# A nanobody against a DUF1737 protein from Sarumanvirus

The surface covered by this nanobody had three parts: a helical face rich in lysine and arginine, a neighbouring loop, and a stretch of β-strands bearing acidic and aliphatic side chains. It belonged to a DUF1737 domain-containing protein from Sarumanvirus.

Target sequence: MKRVAIDYLVLGEHGQSLSEFERVVLKHLLRGYELVGGPWHDPQRGCMRQAVVEYQDSEPATQHVQD

Starting nanobody: QVQLVESGGGLVQPGGSLRLSCAASGSIYDNYRRGWYRQAPGKQRELVAHIISDGTIYYADSVKGRFTISRDNAKNTVYLQMNSLKPEDTAVYYCNERPRDSWTLSKNPDDDGDSWGQGTQVTVSS

Predicted starting complex, target first:
């Protein structure tokens, strides 16, 4: 079994309240994303940021059957 | 709301080919991911391939070299060309669109922001 990264996002937008930012992060966790590091403040945008990644586990391939 | 209409599934022999289409209508996001998931009976749904609005493409290892995802922006349609099909490709294939901006998700408290097609069956058997 191997974990393959299938998506990566940096969350956060200028103008979001803290609770809006927290809600977006929670929704990504519930969707199966994982946190990448802790949140940070983006001084150029004036907002909080959080990186998240989504993995998909690969099952072993079904053995090929010749027809 | 984005509406997704899938077509192109069917029954095919091993080694055969099929082309799936996913046409989108309604509101179009500037930053989105569109792609194909599949689910076989008794298995978890898995991502097969996706294309991001900037053109970046991902393929699952199990389909690399056999499947090709492409996009026709004029028709708002994403295609999955499936070649060299194998029995393990048998599944219901779903088209998905996921908004990639955090404002979309913050605005929709009662859903996850994804849009899904109804699914199309692909069966590969001798």
């Amino acid at each position: 079994m191997k974990r393959v990264a299938i998506d990566y996002l940096v969350l956060g937008e200028h103008g979001q309240s803290l609770s809006e930012f927290e809600r977006v992060v929670l929704k990504h966790l519930l969707r199966g994303y994982e946190l990448v590091g802790g949140p940070w403040h983006d001084p150029q945008r004036g907002c909080m940021r959080q990186a998240v990644v989504e993995y998909q586990d690969s099952e072993p391939a079904t053995q090929h059957v010749q027809d | 709301q984005v509406q997704l209409v899938e077509s192109g599934g069917g029954l095919v022999q091993p080694g055969g080919s099929l082309r799936l289409s996913c046409a989108a209508s309604g509101s179009i996001y500037d930053n989105y991911r569109r792609g194909w998931y599949r689910q076989a009976p008794g298995k978890q749904r898995e991502l097969v391939a996706h294309i991001i609005s900037d053109g970046t493409i991902y393929y699952a290892d199990s389909v690399k070299g056999r499947f090709t995802i492409s996009r026709d922006n004029a028709k708002n349609t994403v295609y999955l060309q499936m070649n060299s099909l194998k029995p393990e490709d048998t599944a219901v294939y779903y088209c998905n669109e996921r908004p990639r901006d955090s404002w979309t998700l913050s605005k929709n408290p009662d859903d996850d922001g994804d849009s899904w097609g109804q699914g199309t069956q692909v069966t590969v058997s001798s």

Residues are numbered sequentially along each chain, without an antibody numbering scheme. All structures and all rises or falls in binding were computed, and none was checked by experiment.

At the start, the binder's long CDR3 ran from the target loop at Glu13, Gly15 and Gln16 along the helix carrying Val24, Lys27 and Arg31. The binder's Arg33, Arg98 and Arg100 paired with the target's Asp7 and Glu54, while CDR2 and framework residues met the strand around target Ile6. Each variant was built on the best design so far, the incumbent, and compared with it.

## CDR3 beside Lys27 and Arg31

The first variant had glycine in place of the binder's Asp111, which only grazed target Lys27. Computed binding went up, and the variant became the incumbent. The backbones of Gly111 and binder Asp110 now hydrogen-bonded to Lys27, and binder Pro99 and Ser102 gained bonds to target Arg31 and Gln16. Some contacts disappeared, including the salt bridge from binder Asp61 to target Lys2. Glycine's flexibility probably let the loop present its backbone to the lysine.

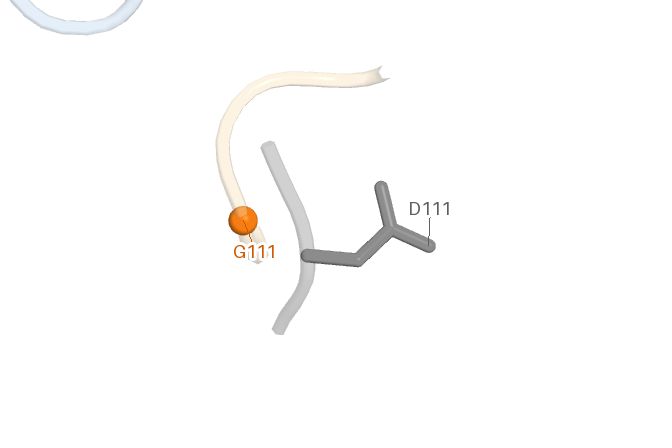
Glycine (orange) in place of Asp111 (gray) is shown with the old binder laid onto the new pose; target residues, blue in these close-ups, are too distant to be drawn here. These views use one predicted model apiece and draw its polar contacts as dashes; the text follows the consensus of the predictions, so the two can differ.

Tryptophan was then tried in place of binder Lys107, a residue at the fringe of target Arg23. The result was a predicted loss, so lysine stayed. The indole merely brushed target Glu20, while binder Ser102 and Asp110 lost their bonds to target Gln16 and Lys27. The large ring seems to have disturbed the loop without finding a surface to cover.

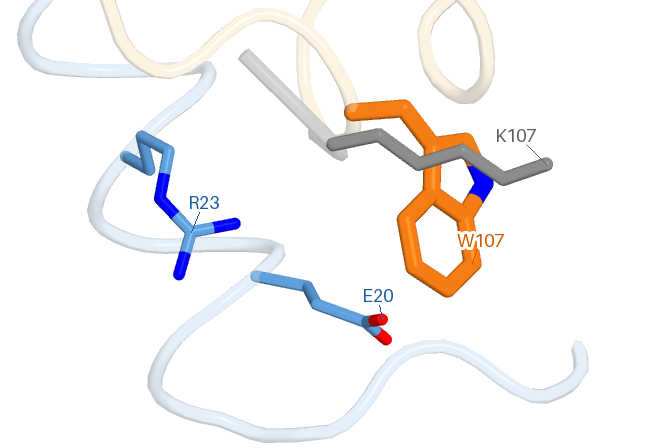
Tryptophan in place of Lys107 is shown with target Glu20 and Arg23.

Binder Asp112 rested against target Leu30 and Arg31 and made a backbone hydrogen bond to the arginine. Glutamate in place of Asp112 came out behind in the prediction. The backbone bond survived, but the close fit against both side chains did not. Since the charge was unchanged, the extra methylene was the likely problem.

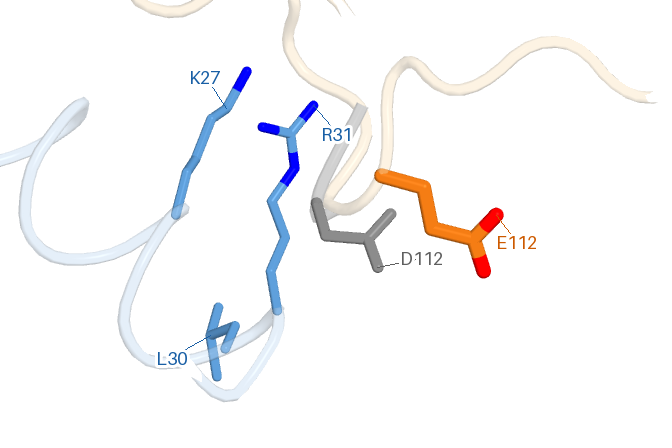
Glutamate in place of Asp112 is shown with target Lys27, Leu30 and Arg31.

Next came phenylalanine in place of binder Leu105, which lay across target Lys27 and Arg31. Computed binding went down. The ring kept both contacts and reached target His28, but the backbones of binder Ser106 and Asn108 let go of target Arg23 and Lys27. The added bulk may have nudged the adjoining loop away from the helix.

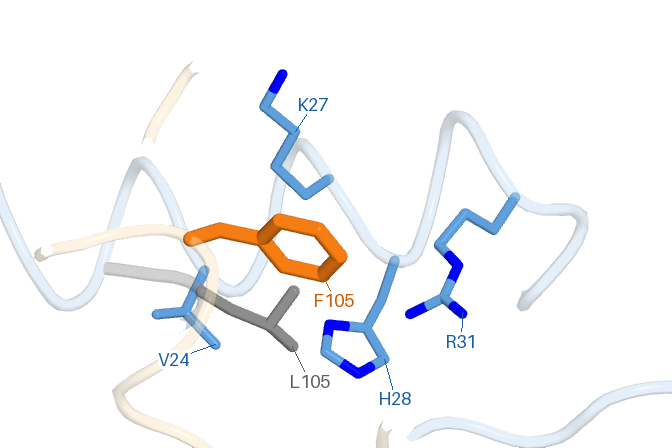
Phenylalanine in place of Leu105 is shown with target Val24, Lys27, His28 and Arg31.

Tyrosine in place of binder Gly111, whose backbone bonded to target Lys27, was predicted to be damaging. The tyrosine hardly met the lysine, binder Asp110 lost its own bond to it, and binder Asp112 no longer lay against target Arg31. As with the original aspartate, a side chain here appeared to hinder the loop's approach, and glycine was retained.

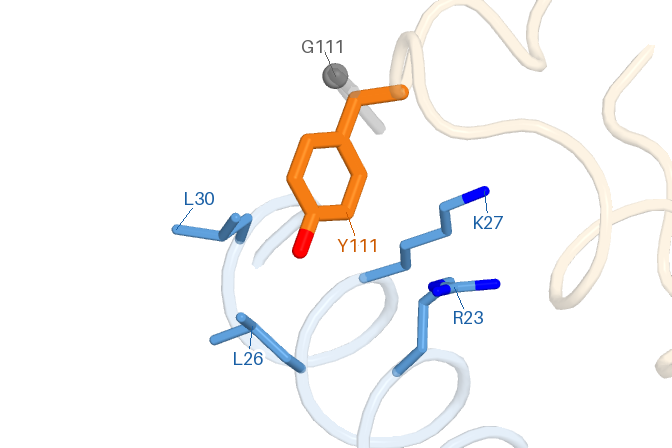
Tyrosine in place of Gly111 is shown with target Arg23, Leu26, Lys27 and Leu30.

## Along the helix from Glu20 to Arg31

Binder Ser106 sat against target Glu20, with its backbone bonded to target Arg23. With glutamine in place of Ser106, the design fell behind in the prediction. Glutamine gained a hydrogen bond to Glu20 but gave up the one to Arg23, and binder Asp101 came close to the like-charged target Glu13. An exposed side-chain bond, which competes with water, may have been poor compensation for a backbone anchor.

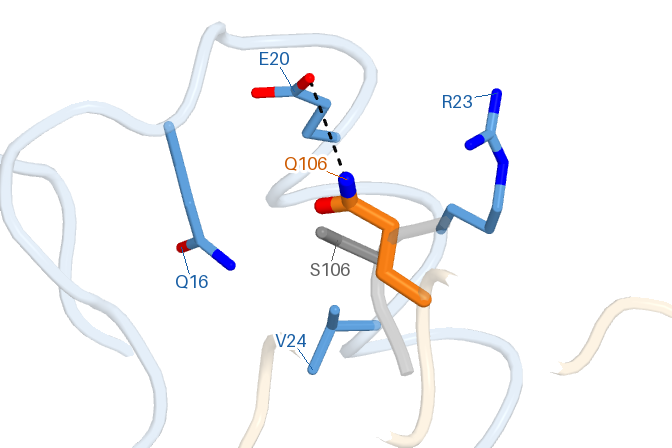
Glutamine in place of Ser106 is shown with target Gln16, Glu20, Arg23 and Val24.

One variant combined histidine in place of Tyr58, valine in place of Arg98, tryptophan in place of Ser102 and serine in place of Asp112. On the target, Tyr58 had touched Ile6, Arg98 had met Arg31 and paired with Glu54, Ser102 had contacted Glu13 and Gln16, and Asp112 had leaned on Leu30 and Arg31. The predicted loss was large. No reliable binding arrangement emerged, so the blame could not be divided, although removing the salt bridge to Glu54 was one plausible cost.

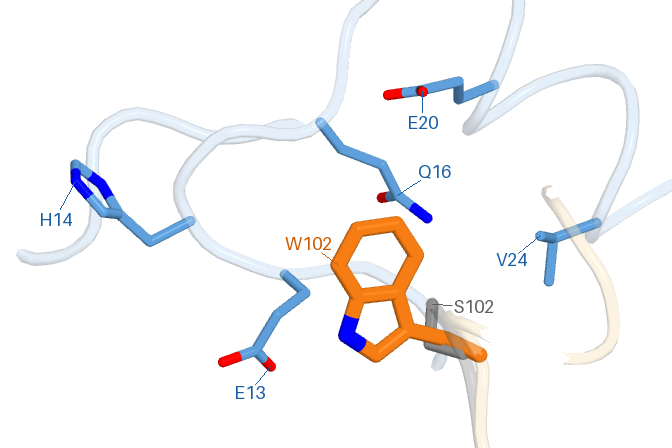
Tryptophan in place of Ser102 is shown with target Glu13, His14, Gln16, Glu20 and Val24.

Glutamate in place of binder Asp114 lengthened a side chain that formed a salt bridge with target Arg31. Computed binding dropped. The bridge persisted, yet binder Pro99 and Leu105 both lost hold of that arginine. The longer acid may have held Arg31 in a position less suited to its other partners.

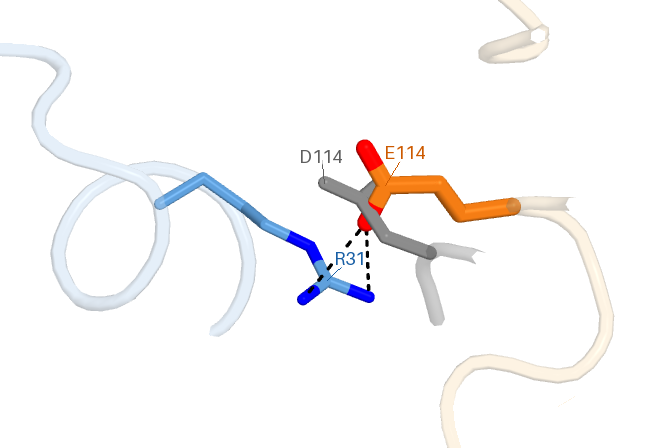
Glutamate in place of Asp114 is shown with target Arg31.

Binder Pro109 made only glancing contact with target Arg23 and Lys27. Methionine in place of Pro109 was predicted to be advantageous and was carried forward. The methionine itself just skimmed Lys27, and binder Asp110 lost its backbone bond to that residue, so the contacts did not explain the gain. Release of proline's backbone constraint was one possibility.

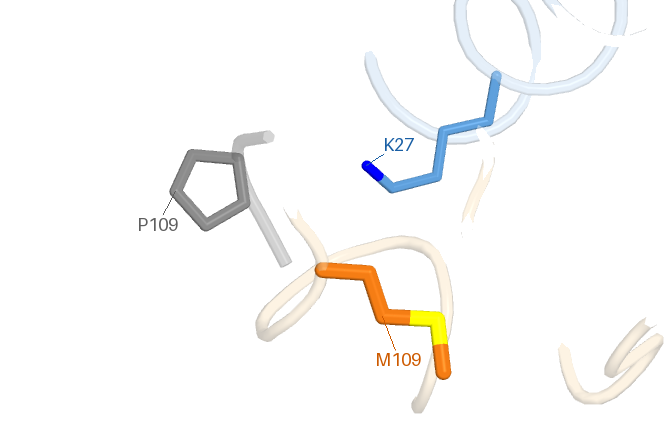
Methionine in place of Pro109 is shown with target Lys27, the old binder laid onto the new pose.

Tyrosine in place of binder Asp112 put an aromatic ring where aspartate had nestled against target Leu30 and Arg31. Computed binding went down sharply. Tyrosine still touched Arg31 but lost Leu30 and the backbone bond, while binder Leu105 and Gly111 each lost a contact with target Lys27. Taken with the glutamate result, this suggested a site suited to a short side chain.

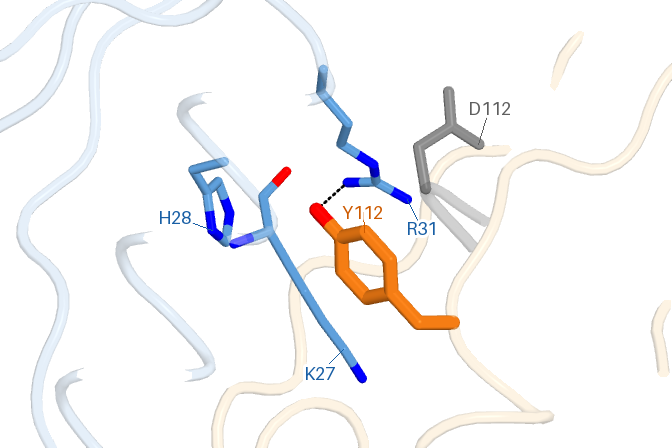
Tyrosine in place of Asp112 is shown with target Lys27, His28 and Arg31, the old binder laid onto the new pose.

Another variant carried lysine in place of binder Arg33, leucine in place of Ser106, aspartate in place of Gly111 and leucine in place of Asp112. Arg33 had paired with target Asp7 and Glu54, and the other three had made backbone bonds to target Arg23, Lys27 and Arg31, respectively. It came out far behind in the prediction. Lysine kept the salt bridges and both leucines lay against the helix, but none of the replaced CDR3 positions kept its backbone bond. Added hydrophobic contact apparently could not make up for that, though no single substitution could be held responsible.

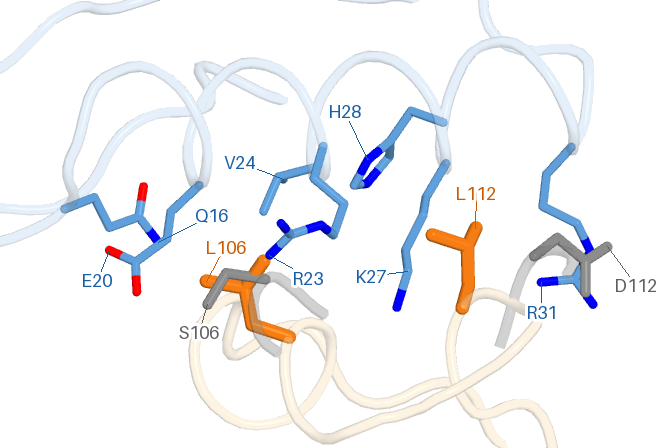
Leucines in place of Ser106 and Asp112 are shown with target Gln16, Glu20, Arg23, Val24, Lys27, His28 and Arg31.

## The Gln16 loop and the adjoining helix

Binder Ser102 hydrogen-bonded to target Gln16 through both backbone and side chain. Proline in place of Ser102 brought a predicted gain and gave a new incumbent. The hydroxyl's bond was gone, but the backbone bond remained, the ring lay against target Glu13, and binder Leu105 reached target Val24. Proline may have fixed this turn in a shape that already suited the target.

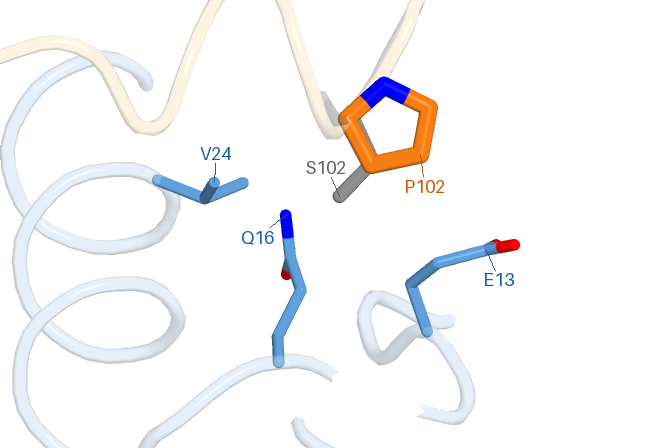
Proline in place of Ser102 is shown with target Glu13, Gln16 and Val24.

Leucine in place of Pro102, phenylalanine in place of Leu105, proline in place of Gly111 and phenylalanine in place of Gly113 were then tested together. Pro102 had met target Glu13 and Gln16, Leu105 had spanned target Val24, Lys27 and Arg31, and the glycines had lightly touched the helix. Computed binding fell steeply, and the complex could not be modelled with confidence. Phenylalanine at 105 had already been unfavorable alone, and losing both glycines may also have restricted the loop.

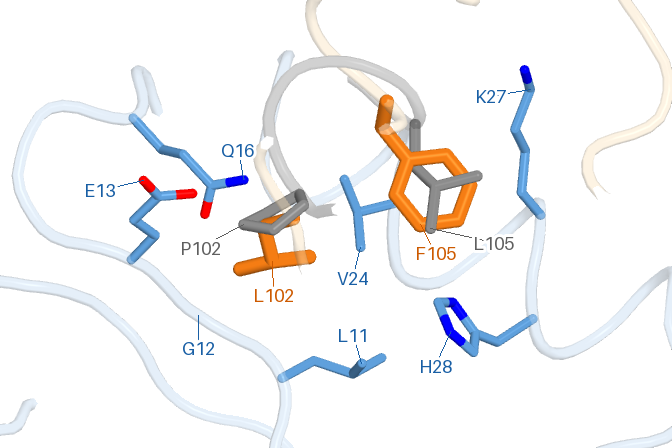
Leucine in place of Pro102 and phenylalanine in place of Leu105 are shown with target residues including Glu13, Gln16, Val24, Lys27 and His28.

Asparagine in place of binder Asp112 removed the charge from the residue lying against target Leu30 and Arg31. It was predicted to be tolerated, with about the same binding, and the incumbent stayed. Asparagine reproduced both contacts and the backbone bond to Arg31. Size and shape thus seemed to matter more here than negative charge, even beside an arginine.

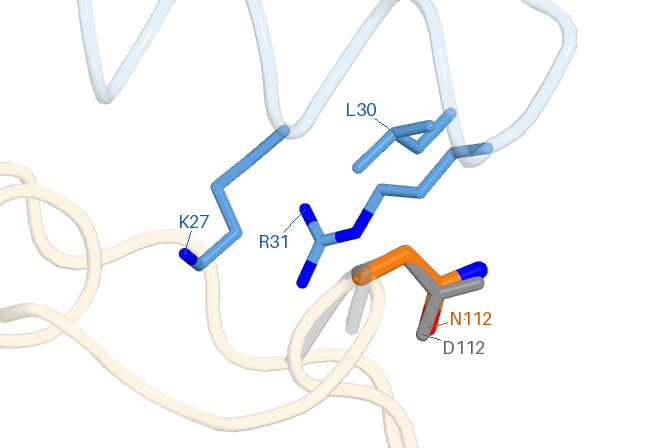
Asparagine in place of Asp112 is shown with target Lys27, Leu30 and Arg31.

## The strands and the region around Arg31

The next variant had valine in place of binder His50, tryptophans in place of Arg98 and Pro99, and asparagine in place of Arg100. On the target, His50 had bonded to the backbone of Ile6, Arg98 had met Glu54 and Arg31, Pro99 had bonded to Arg31, and Arg100 had engaged Asp7 and Leu9. The combination was predicted to be severely damaging. It yielded no trustworthy structure of the complex. Stripping arginines from an acidic patch was a likely contributor, but was never tested separately.

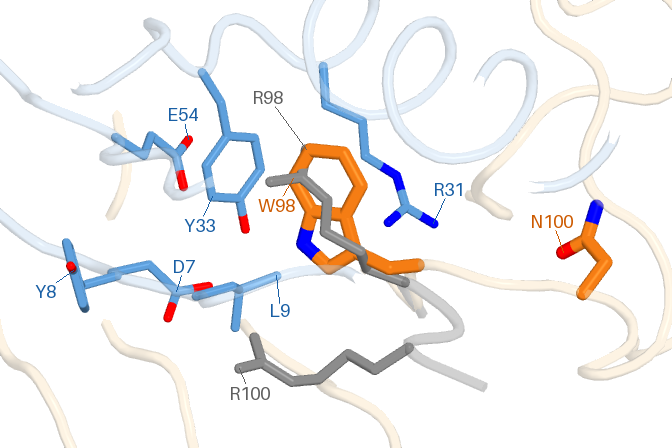
Tryptophan in place of Arg98 and asparagine in place of Arg100 are shown on the earlier design's pose with target Asp7, Tyr8, Leu9, Arg31, Tyr33 and Glu54.

Tyrosine in place of binder Pro99, whose backbone bonded to target Arg31, was tried by itself. A large predicted loss followed. The bond remained, but binder Leu105 slipped off target Val24 and binder Asp112 off target Leu30. Proline probably helped shape the base of CDR3, with consequences well along the loop.

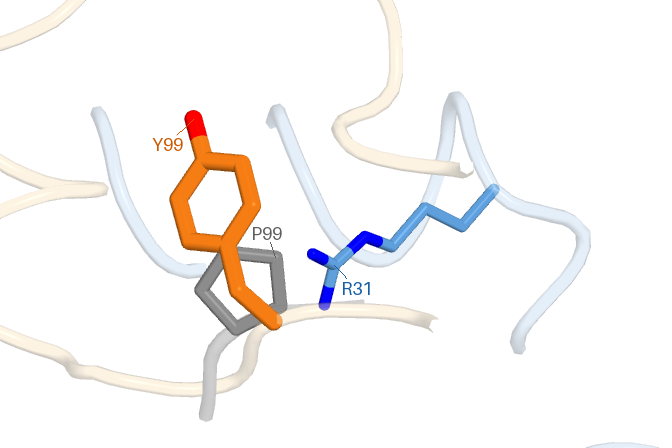
Tyrosine in place of Pro99 is shown with target Arg31.

A further variant joined serine in place of Ile52, phenylalanine in place of Thr104, serine in place of Asp110 and asparagine in place of Asp112. Ile52 had scarcely reached target Asp7, Thr104 and Asp110 had no stable target partner, and Asp112 lay against target Leu30 and Arg31. This variant came out ahead in the prediction and replaced the incumbent. Asn112 kept aspartate's contacts, while the other new residues made no lasting ones, leaving the gain unexplained. Since asparagine alone had been neutral, the benefit presumably came from the other substitutions or from the combination.

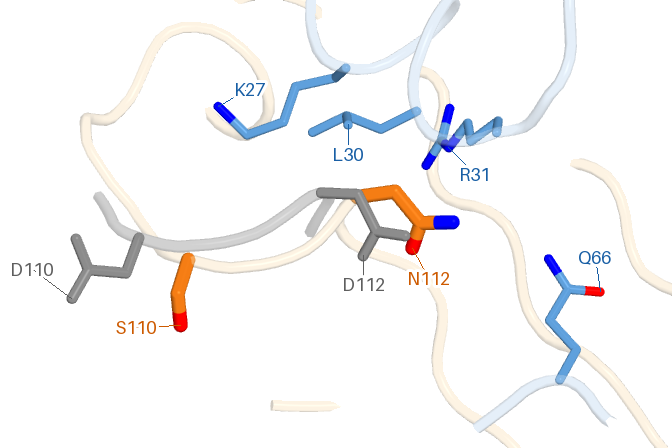
Asparagine in place of Asp112 and serine in place of Asp110 are shown with target Lys27, Leu30, Arg31 and Gln66.

## The interface as a whole

That last variant was the best overall, with a confidently modelled interface and predicted binding far above the starting design's. It carried Ser52, Pro102, Phe104, Met109, Ser110, Gly111 and Asn112.

Final nanobody: QVQLVESGGGLVQPGGSLRLSCAASGSIYDNYRRGWYRQAPGKQRELVAHISSDGTIYYADSVKGRFTISRDNAKNTVYLQMNSLKPEDTAVYYCNERPRDPWFLSKNMSGNGDSWGQGTQVTVSS

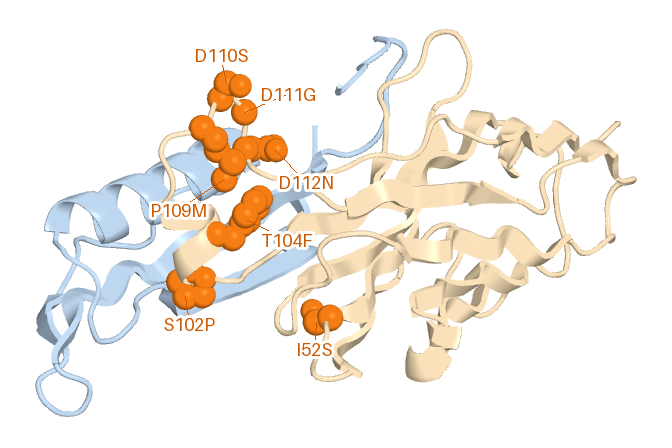
The final complex is shown with the target in pale blue, the binder in pale orange and the side chains that differ from the start as orange spheres.

On the target's strands, the predictions favored designs that kept binder Arg33, Arg98 and Arg100 against Asp7 and Glu54, and binder Leu47, His50 and Tyr58 around Ile6. These positions were never changed singly, so their individual worth remained uncertain. At the target's Glu13 to Gln16 loop, the favored arrangement was a compact proline at binder position 102 beside the untested Trp103.

Along the helix, the predictions favored a CDR3 that offered backbone hydrogen bonds to target Arg23, Lys27 and Arg31, supported by closely fitting side chains. In the binder, that meant proline at 99, leucine at 105, serine at 106, methionine at 109, glycine at 111, aspartate or asparagine at 112, and aspartate at 114. They disfavored aromatic rings at 99, 105, 107, 111 and 112, longer polar side chains at 106, 112 and 114, and new side-chain contacts gained at the expense of the loop's backbone bonds to the helix.